# Editing a minibinder against an ArsR-type helix-turn-helix protein

The target was a bacterial HTH arsR-type domain-containing protein.

Target sequence: MPDAEGHPAVDEIELVSVLAALADPLRLEVVQKLLIEAEGAERHCTSFGLPVSKSTRSHHFKVLREAGLIKQVDRGNSRMAQLRRSDIDARFPGLLDAVATAPA

Starting binder: NEEEEILKKMEKILDKAAEVNIKELKGLDPEEREKEYKKRRKMQYKILLAYLKRLLEKEEEEEEE

Predicted structure:
Amino acid sequence: MPDAEGHPAVDEIELVSVLAALADPLRLEVVQKLLIEAEGAERHCTSFGLPVSKSTRSHHFKVLREAGLIKQVDRGNSRMAQLRRSDIDARFPGLLDAVATAPA
Amino acid sequence: NEEEEILKKMEKILDKAAEVNIKELKGLDPEEREKEYKKRRKMQYKILLAYLKRLLEKEEEEEEE
């Protein structure tokens, strides 16, 4: 069962959901930017510079979160995003390497 | 025929992922929705192919050891 915020357990992460999430070019960009960062890095959700409304940004992060690609963490008044790299690597070995080199 | 079964599984995965994306596109007019659907399906196909290629490379490295 996913947790209260919609983060699936590692064994609940589905390839279909991951592929659906990454089909949007903005969501792909977010994941690729996080892949450049050191493992475990947290970035403020507004730091990705997405050219969309706040509600659309919230939707994109919800899709990424529910697919199991990111973990969102509240840091007081800040909402941080972290790539679930070890979880995705455990579930789909090599997938994130493929995503890192995928042409936009 | 293992290769044929793998291709069928890939097509199922792509079809299901595309169905999820269709819901996200329902706000577009029908012509733009169809264009965006094809674009997203192509991106999903590229990602899946790249992933499977890396799995094959990993298996080849293990055999060479």

All structures and binding changes described here were computed, and none was checked by measurement.

1. Predicted binding by the Ala17Asp + Arg40His + Ala50Tyr variant trailed that of the starting design, which remained the template. The binder's Ala17 and Ala50 had rested on target Ala20 and Ala98, and its Arg40 had formed a salt bridge with target Asp24. The variant could not be placed reliably. Losing that bridge or crowding either alanine site could have been responsible.

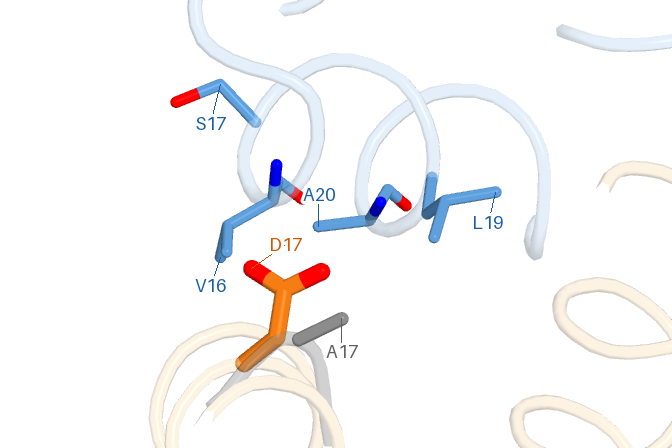
Ala17Asp laid onto the earlier design's pose, with the old side chain gray, the new one orange, and target Val16, Ser17, Leu19 and Ala20 blue. These views use one predicted model apiece and draw its polar contacts as dashes; the text goes by what most predictions agree on, which may be fewer bonds.

2. Glu2Pro + Asn21Thr made the binder's predicted hold much tighter, and this variant became the template. Position 2 had no stable target contact before or after. Asn21 had hydrogen-bonded to the backbone of target Ala20, which threonine only grazed. Meanwhile, binder Met43 gained packing against target Asp24 and Pro25, and binder Glu24 no longer sat close to the like-charged Asp24. The binder may have settled into a better seat, though neither edit was tested alone.

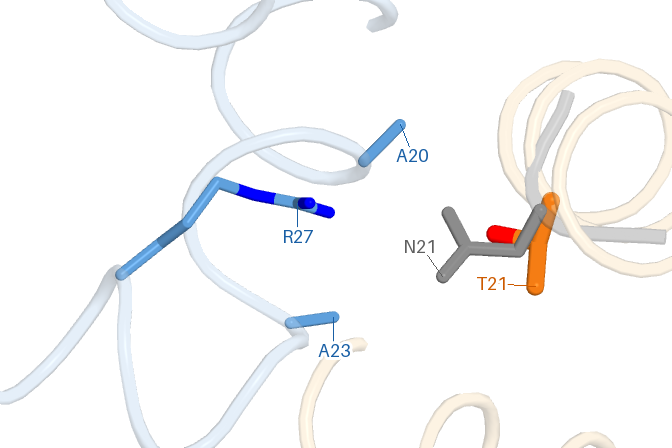
Asn21Thr with target Ala20, Ala23 and Arg27.

3. Lys12Arg was a probable wash in the predictions, so the template stayed. Neither side chain made lasting contact with the target, and the swap kept the positive charge, leaving little for the interface to respond to.

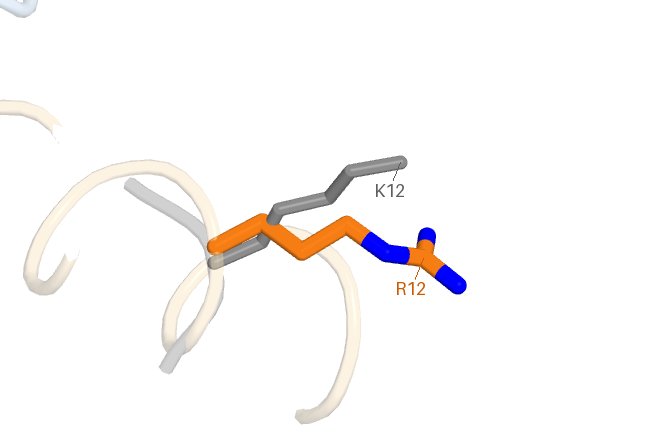
Lys12Arg, with no target residue near enough to be drawn.

4. Modelled binding by the Met10Ala + Gln44Met + Lys46Ala variant resembled that of the template, and the edits were not kept. Positions 10 and 46 stayed clear of the target. Methionine at 44 preserved glutamine's contact with target Ala23 and also reached Leu19, but binder Tyr51 lost touch with target Leu15. Small gains and losses may have cancelled out.

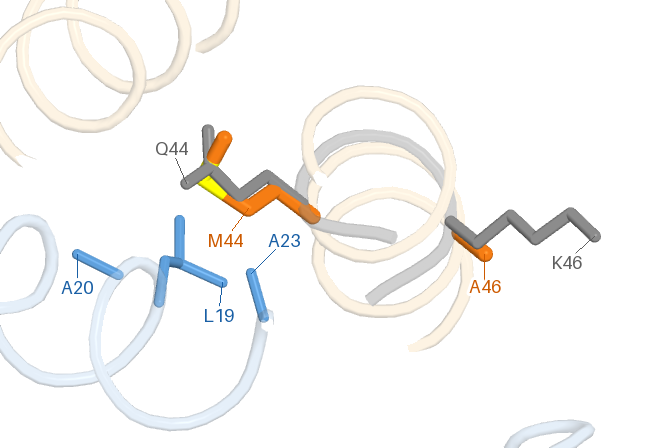
Gln44Met and Lys46Ala with target Leu19, Ala20 and Ala23.

5. With Val20Leu + Lys39Arg + Glu59Ala, the computed hold was tighter, and the template took on all three edits. Valine had touched target Ala20, whereas the longer leucine also covered Val16 and Ser17. Arginine lay against target Pro25 as lysine had, and position 59 remained out of contact. Wider nonpolar coverage by leucine is a plausible explanation, although its share was not isolated.

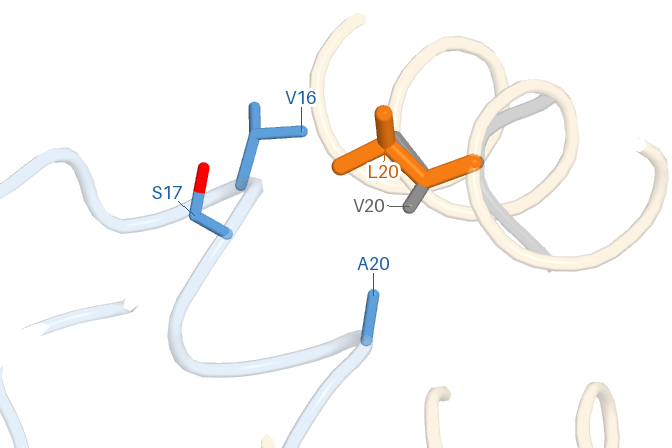
Val20Leu with target Val16, Ser17 and Ala20.

6. Glu24Leu + Gln44Arg + Leu48Lys was predicted to be a major impairment and was dropped. Binder Glu24 had formed a salt bridge with target Arg27 and a hydrogen bond with His59, and leucine can make neither. Gln44 and Leu48 had sat against target Ala23 and Leu19, so the other edits brought positive charges to a nonpolar patch. No dependable pose emerged to separate these possible costs.

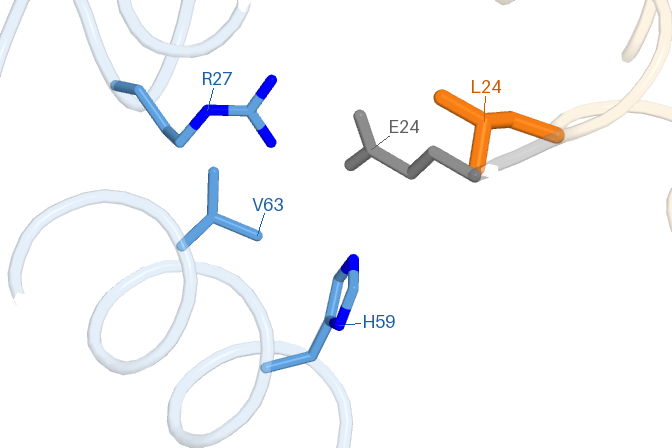
Glu24Leu with target Arg27, His59 and Val63.

7. Expected binding by the Glu24Ile + Arg39Tyr + Met43Lys variant fell far short of the template's, and it was discarded. Again the carboxylate that paired with target Arg27 and His59 was gone. Tyrosine replaced the arginine lying on target Pro25, and a charged lysine replaced the methionine spanning target Ala23, Asp24, Pro25 and Leu28. The complex could not be modelled with confidence, so blame could not be assigned.

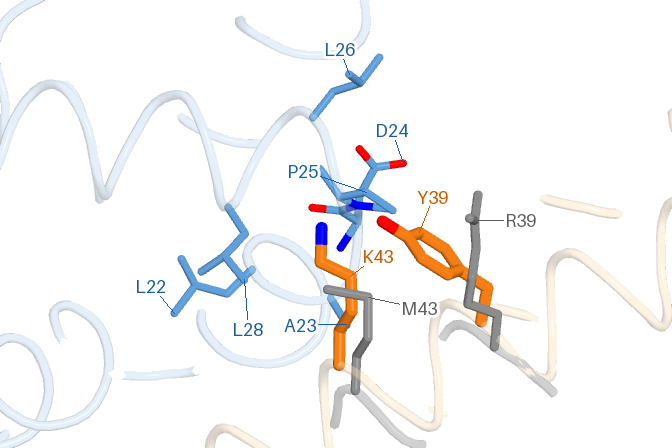
Met43Lys and Arg39Tyr laid onto the earlier design's pose, with target residues including Ala23, Asp24, Pro25 and Leu28.

8. Lys16Glu + Ile47Lys + Tyr51His left the modelled hold much looser, and the template was unchanged. Lys16 had leaned on target Val16, Ile47 on Leu19 and Leu22, and Tyr51 on Leu15, Phe92, Gly94 and Leu95. The variant's placement was uncertain. A charge at 47 and a smaller, more polar ring at 51 would both be expected to suit this oily surface poorly.

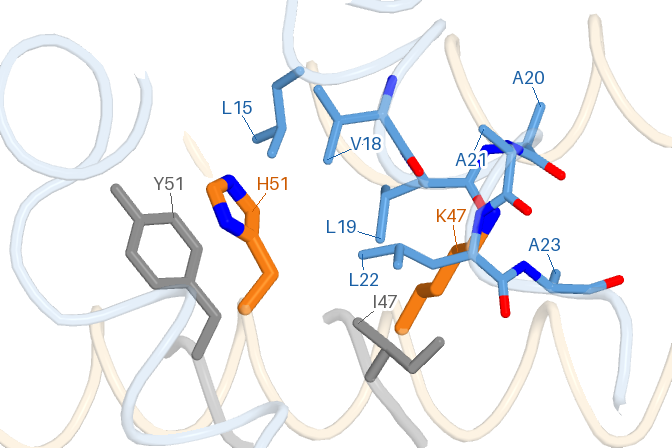
Tyr51His and Ile47Lys laid onto the earlier design's pose, with target residues including Leu15, Leu19 and Leu22.

9. Leu20Phe + Tyr51Ile + Arg54Glu registered as a probable severe impairment and was not adopted. Phenylalanine kept target Ala20 but traded Val16 and Ser17 for Val63. Isoleucine retained only Leu95 from the target patch that tyrosine had covered. Arg54 had packed against target Gly94, whereas glutamate put a negative charge near Asp97. Thinner packing and charge repulsion may both have contributed.

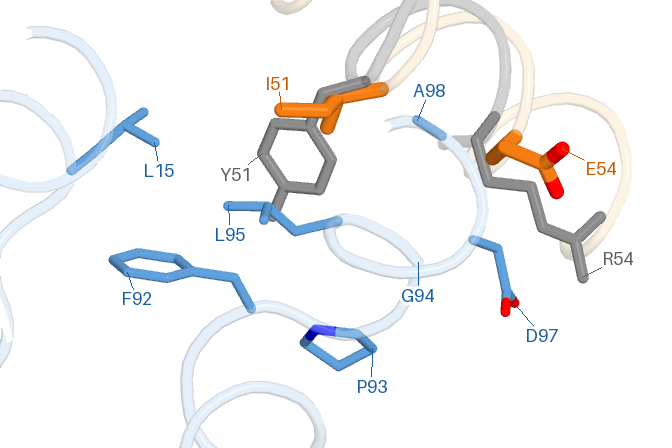
Tyr51Ile and Arg54Glu with target residues including Leu15, Phe92, Gly94, Leu95 and Asp97.

10. Predicted binding by the Ile13Val + Ala17Asp variant lagged far behind the template's, so neither edit was kept. Position 13 moved from target Leu15 to Val16. Ala17 had just brushed target Val16, Leu19 and Ala20, while aspartate pressed against Val16, and binder Lys16 and Leu20 both lost that residue. A carboxylate there probably gave up water without gaining a polar partner. That would also fit variant 1, though aspartate was never tried alone.

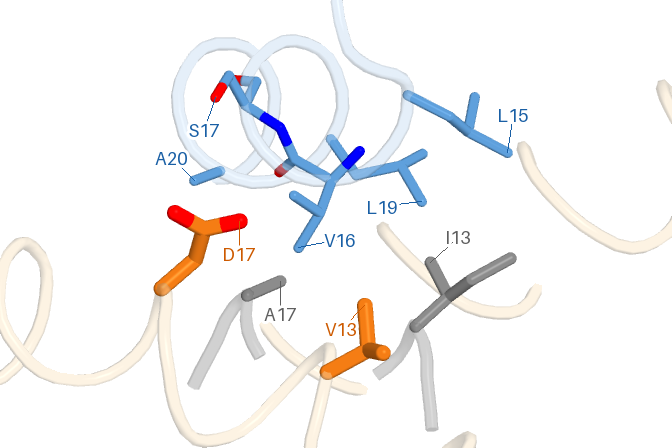
Ala17Asp and Ile13Val with target Leu15, Val16, Ser17, Leu19 and Ala20.

11. Tyr51Lys made the predicted hold far looser and was rejected. Tyrosine's ring had covered target Leu15, Phe92, Gly94 and Leu95, and with lysine no reliable pose was found. This single edit showed that the position mattered in its own right. A flexible, charged chain presumably could not replace a broad ring against that hydrophobic patch.

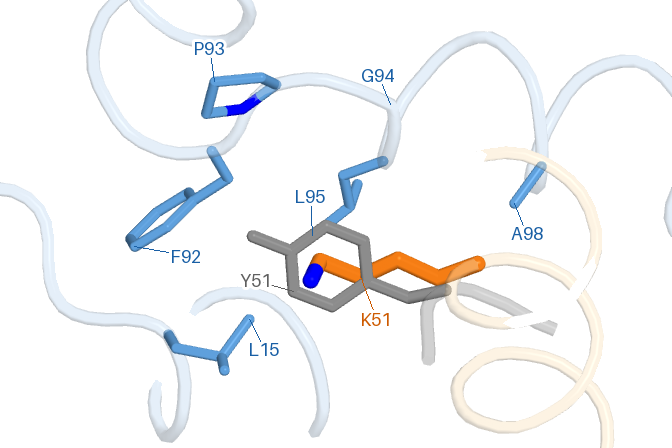
Tyr51Lys with target residues including Leu15, Phe92, Gly94 and Leu95.

12. Leu48Gln was computed to be a large impairment, and the template kept its leucine. Both side chains touched target Leu19, but a polar amide is probably a poorer partner for it. The effects also spread: binder Met43 let go of target Asp24 and Pro25 and met Ala104, while binder Glu24 came near the like-charged Asp24. Leucine may have helped set the binder's position.

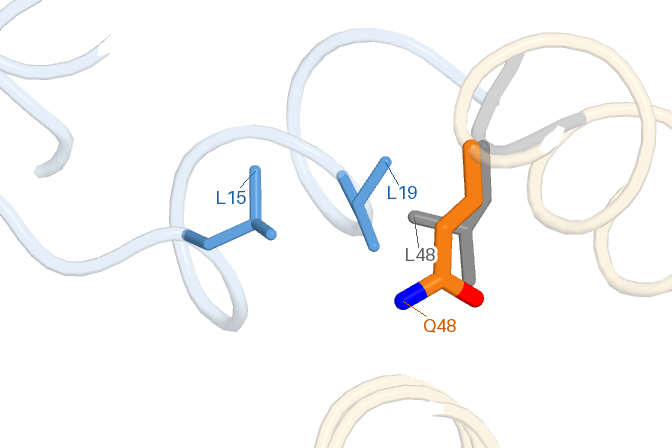
Leu48Gln with target Leu15 and Leu19.

13. Modelled binding by the Glu36Pro variant surpassed that of the template, which it replaced. The glutamate had sat near target Asp24, putting like charges together, whereas proline made no persistent target contact. Relief of that repulsion is the simplest reading, although proline may also have stiffened the local backbone.

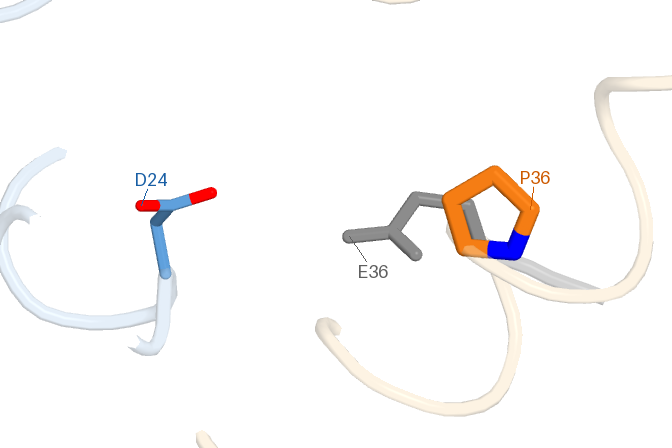
Glu36Pro with target Asp24.

14. Met43Ile loosened the expected hold and was not carried forward. Methionine had stretched across target Ala23, Asp24, Pro25 and Leu28, but isoleucine kept only Ala23 and Pro25. New contacts elsewhere, including binder Ala50 on target Ala98, did not make up the difference. Since both side chains are hydrophobic, methionine's reach and flexibility seem to have mattered.

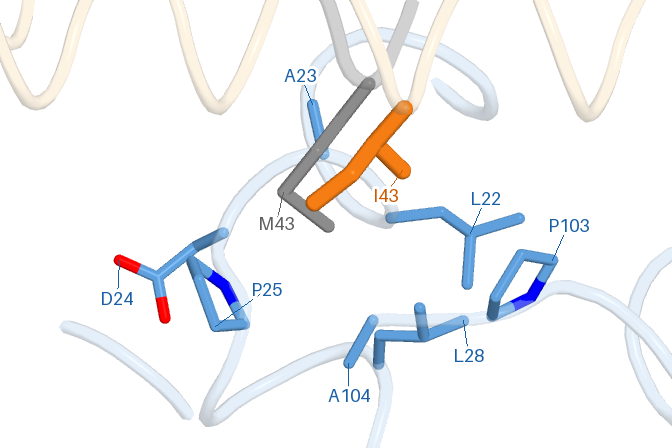
Met43Ile with target residues including Ala23, Asp24, Pro25 and Leu28.

15. Pro2Glu + Leu20Glu + Gln44Glu came out as a probable major impairment and was set aside. Position 2 still lay away from the target. Glutamate at 20 gained a hydrogen bond to target Ser17 but lost Val16, and glutamate at 44 kept target Ala23 but lost Leu19. The new bond probably could not pay for placing charges on a largely nonpolar surface, though removing the proline may also have counted.

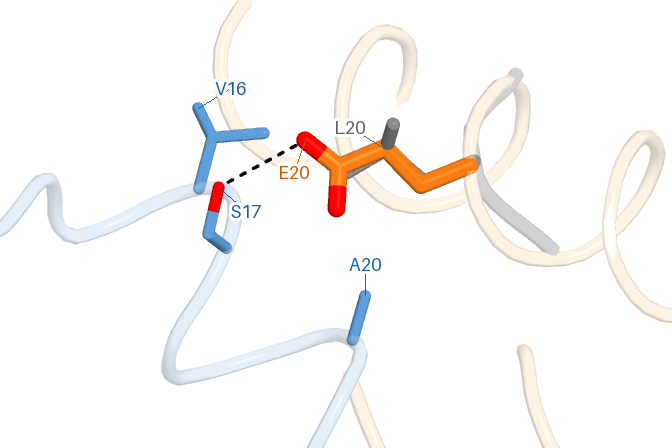
Leu20Glu with target Val16, Ser17 and Ala20.

16. Computed binding by the Leu55Glu variant was far weaker than the template's, and the edit was dropped. Both residues only skimmed target Pro93, so direct contacts did not explain the result. Elsewhere, binder Met43 lost target Asp24 and Pro25, and binder Tyr51 lost target Leu15, suggesting a shift in how the binder sat.

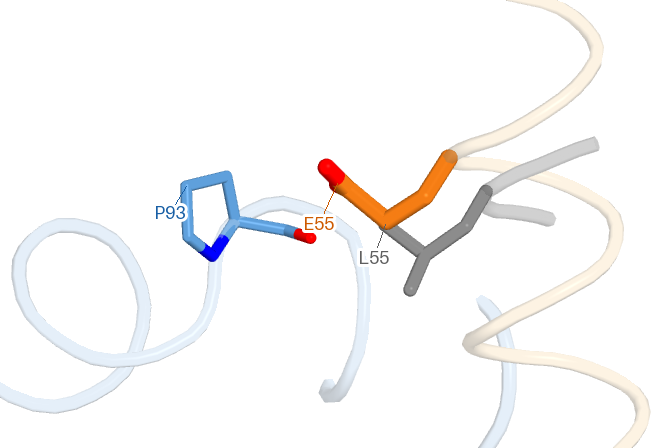
Leu55Glu with target Pro93.

17. Gln44Met left the predicted hold neither tighter nor looser, and glutamine stayed. Both side chains lay against target Leu19 and Ala23, and binder Arg54 picked up a contact with target Asp97. Together with variant 4, this suggested that either long, uncharged side chain could do the job.

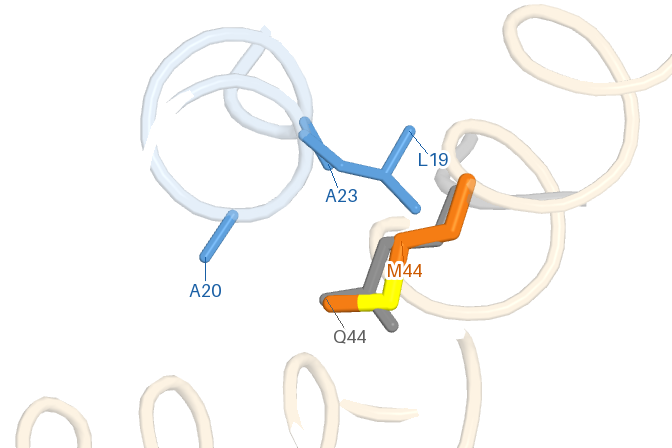
Gln44Met with target Leu19, Ala20 and Ala23.

18. Arg40Leu + Tyr51Phe + Lys58Arg was predicted to be a severe impairment and was not kept. Leucine could not replace the salt bridge from Arg40 to target Asp24. Phenylalanine preserved the ring that had covered target Leu15, Phe92, Gly94 and Leu95, but lacked the hydroxyl. Arginine replaced a lysine that had hydrogen-bonded to the backbone of target Pro93. The bridge is a natural suspect, but with three edits and no trustworthy pose, the cause remained open.

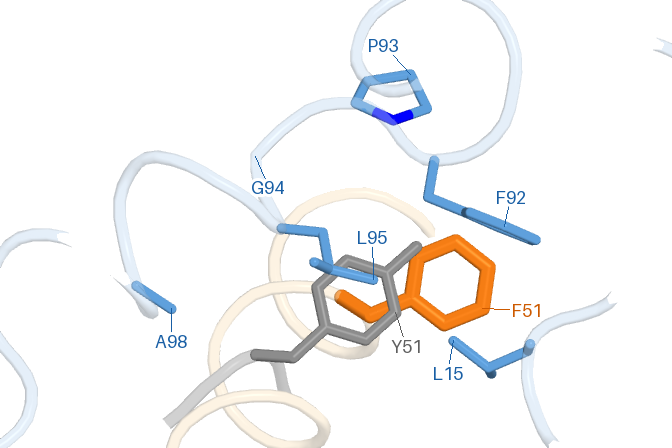
Tyr51Phe with target residues including Leu15, Phe92, Gly94 and Leu95.

The best design overall was variant 13, carrying Glu2Pro + Val20Leu + Asn21Thr + Glu36Pro + Lys39Arg + Glu59Ala. Its interface was modelled with confidence, and it was predicted to bind far better than the starting design.

Final binder: NPEEEILKKMEKILDKAAELTIKELKGLDPEEREKPYKRRRKMQYKILLAYLKRLLEKAEEEEEE

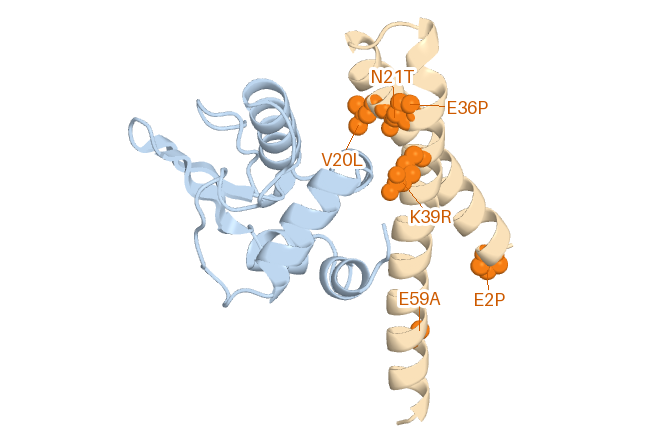
The final complex, with the target pale blue, the binder pale orange, and side chains that differ from the start shown as orange spheres.

For this target, the predictions favored a nonpolar binding face bordered by matched charges. Single edits supported tyrosine at binder position 51 against target Leu15, Phe92, Gly94 and Leu95, a long, flexible methionine at 43 across target Ala23 to Pro25 and Leu28, and leucine at both 48 and 55. Position 44 accepted glutamine or methionine. Combined edits pointed, less firmly, to leucine at 20 over target Val16 and Ala20, isoleucine at 47 against target Leu19 and Leu22, and a small, uncharged residue at 17.

Among polar contacts, the predictions favored keeping binder Glu24 for target Arg27 and His59, and binder Arg40 for target Asp24, although neither was changed alone. They disfavored charges on the nonpolar face, shorter side chains at 43 or 51, and an acid at 36 beside target Asp24. An acid at 54, near target Asp97, is probably best avoided too.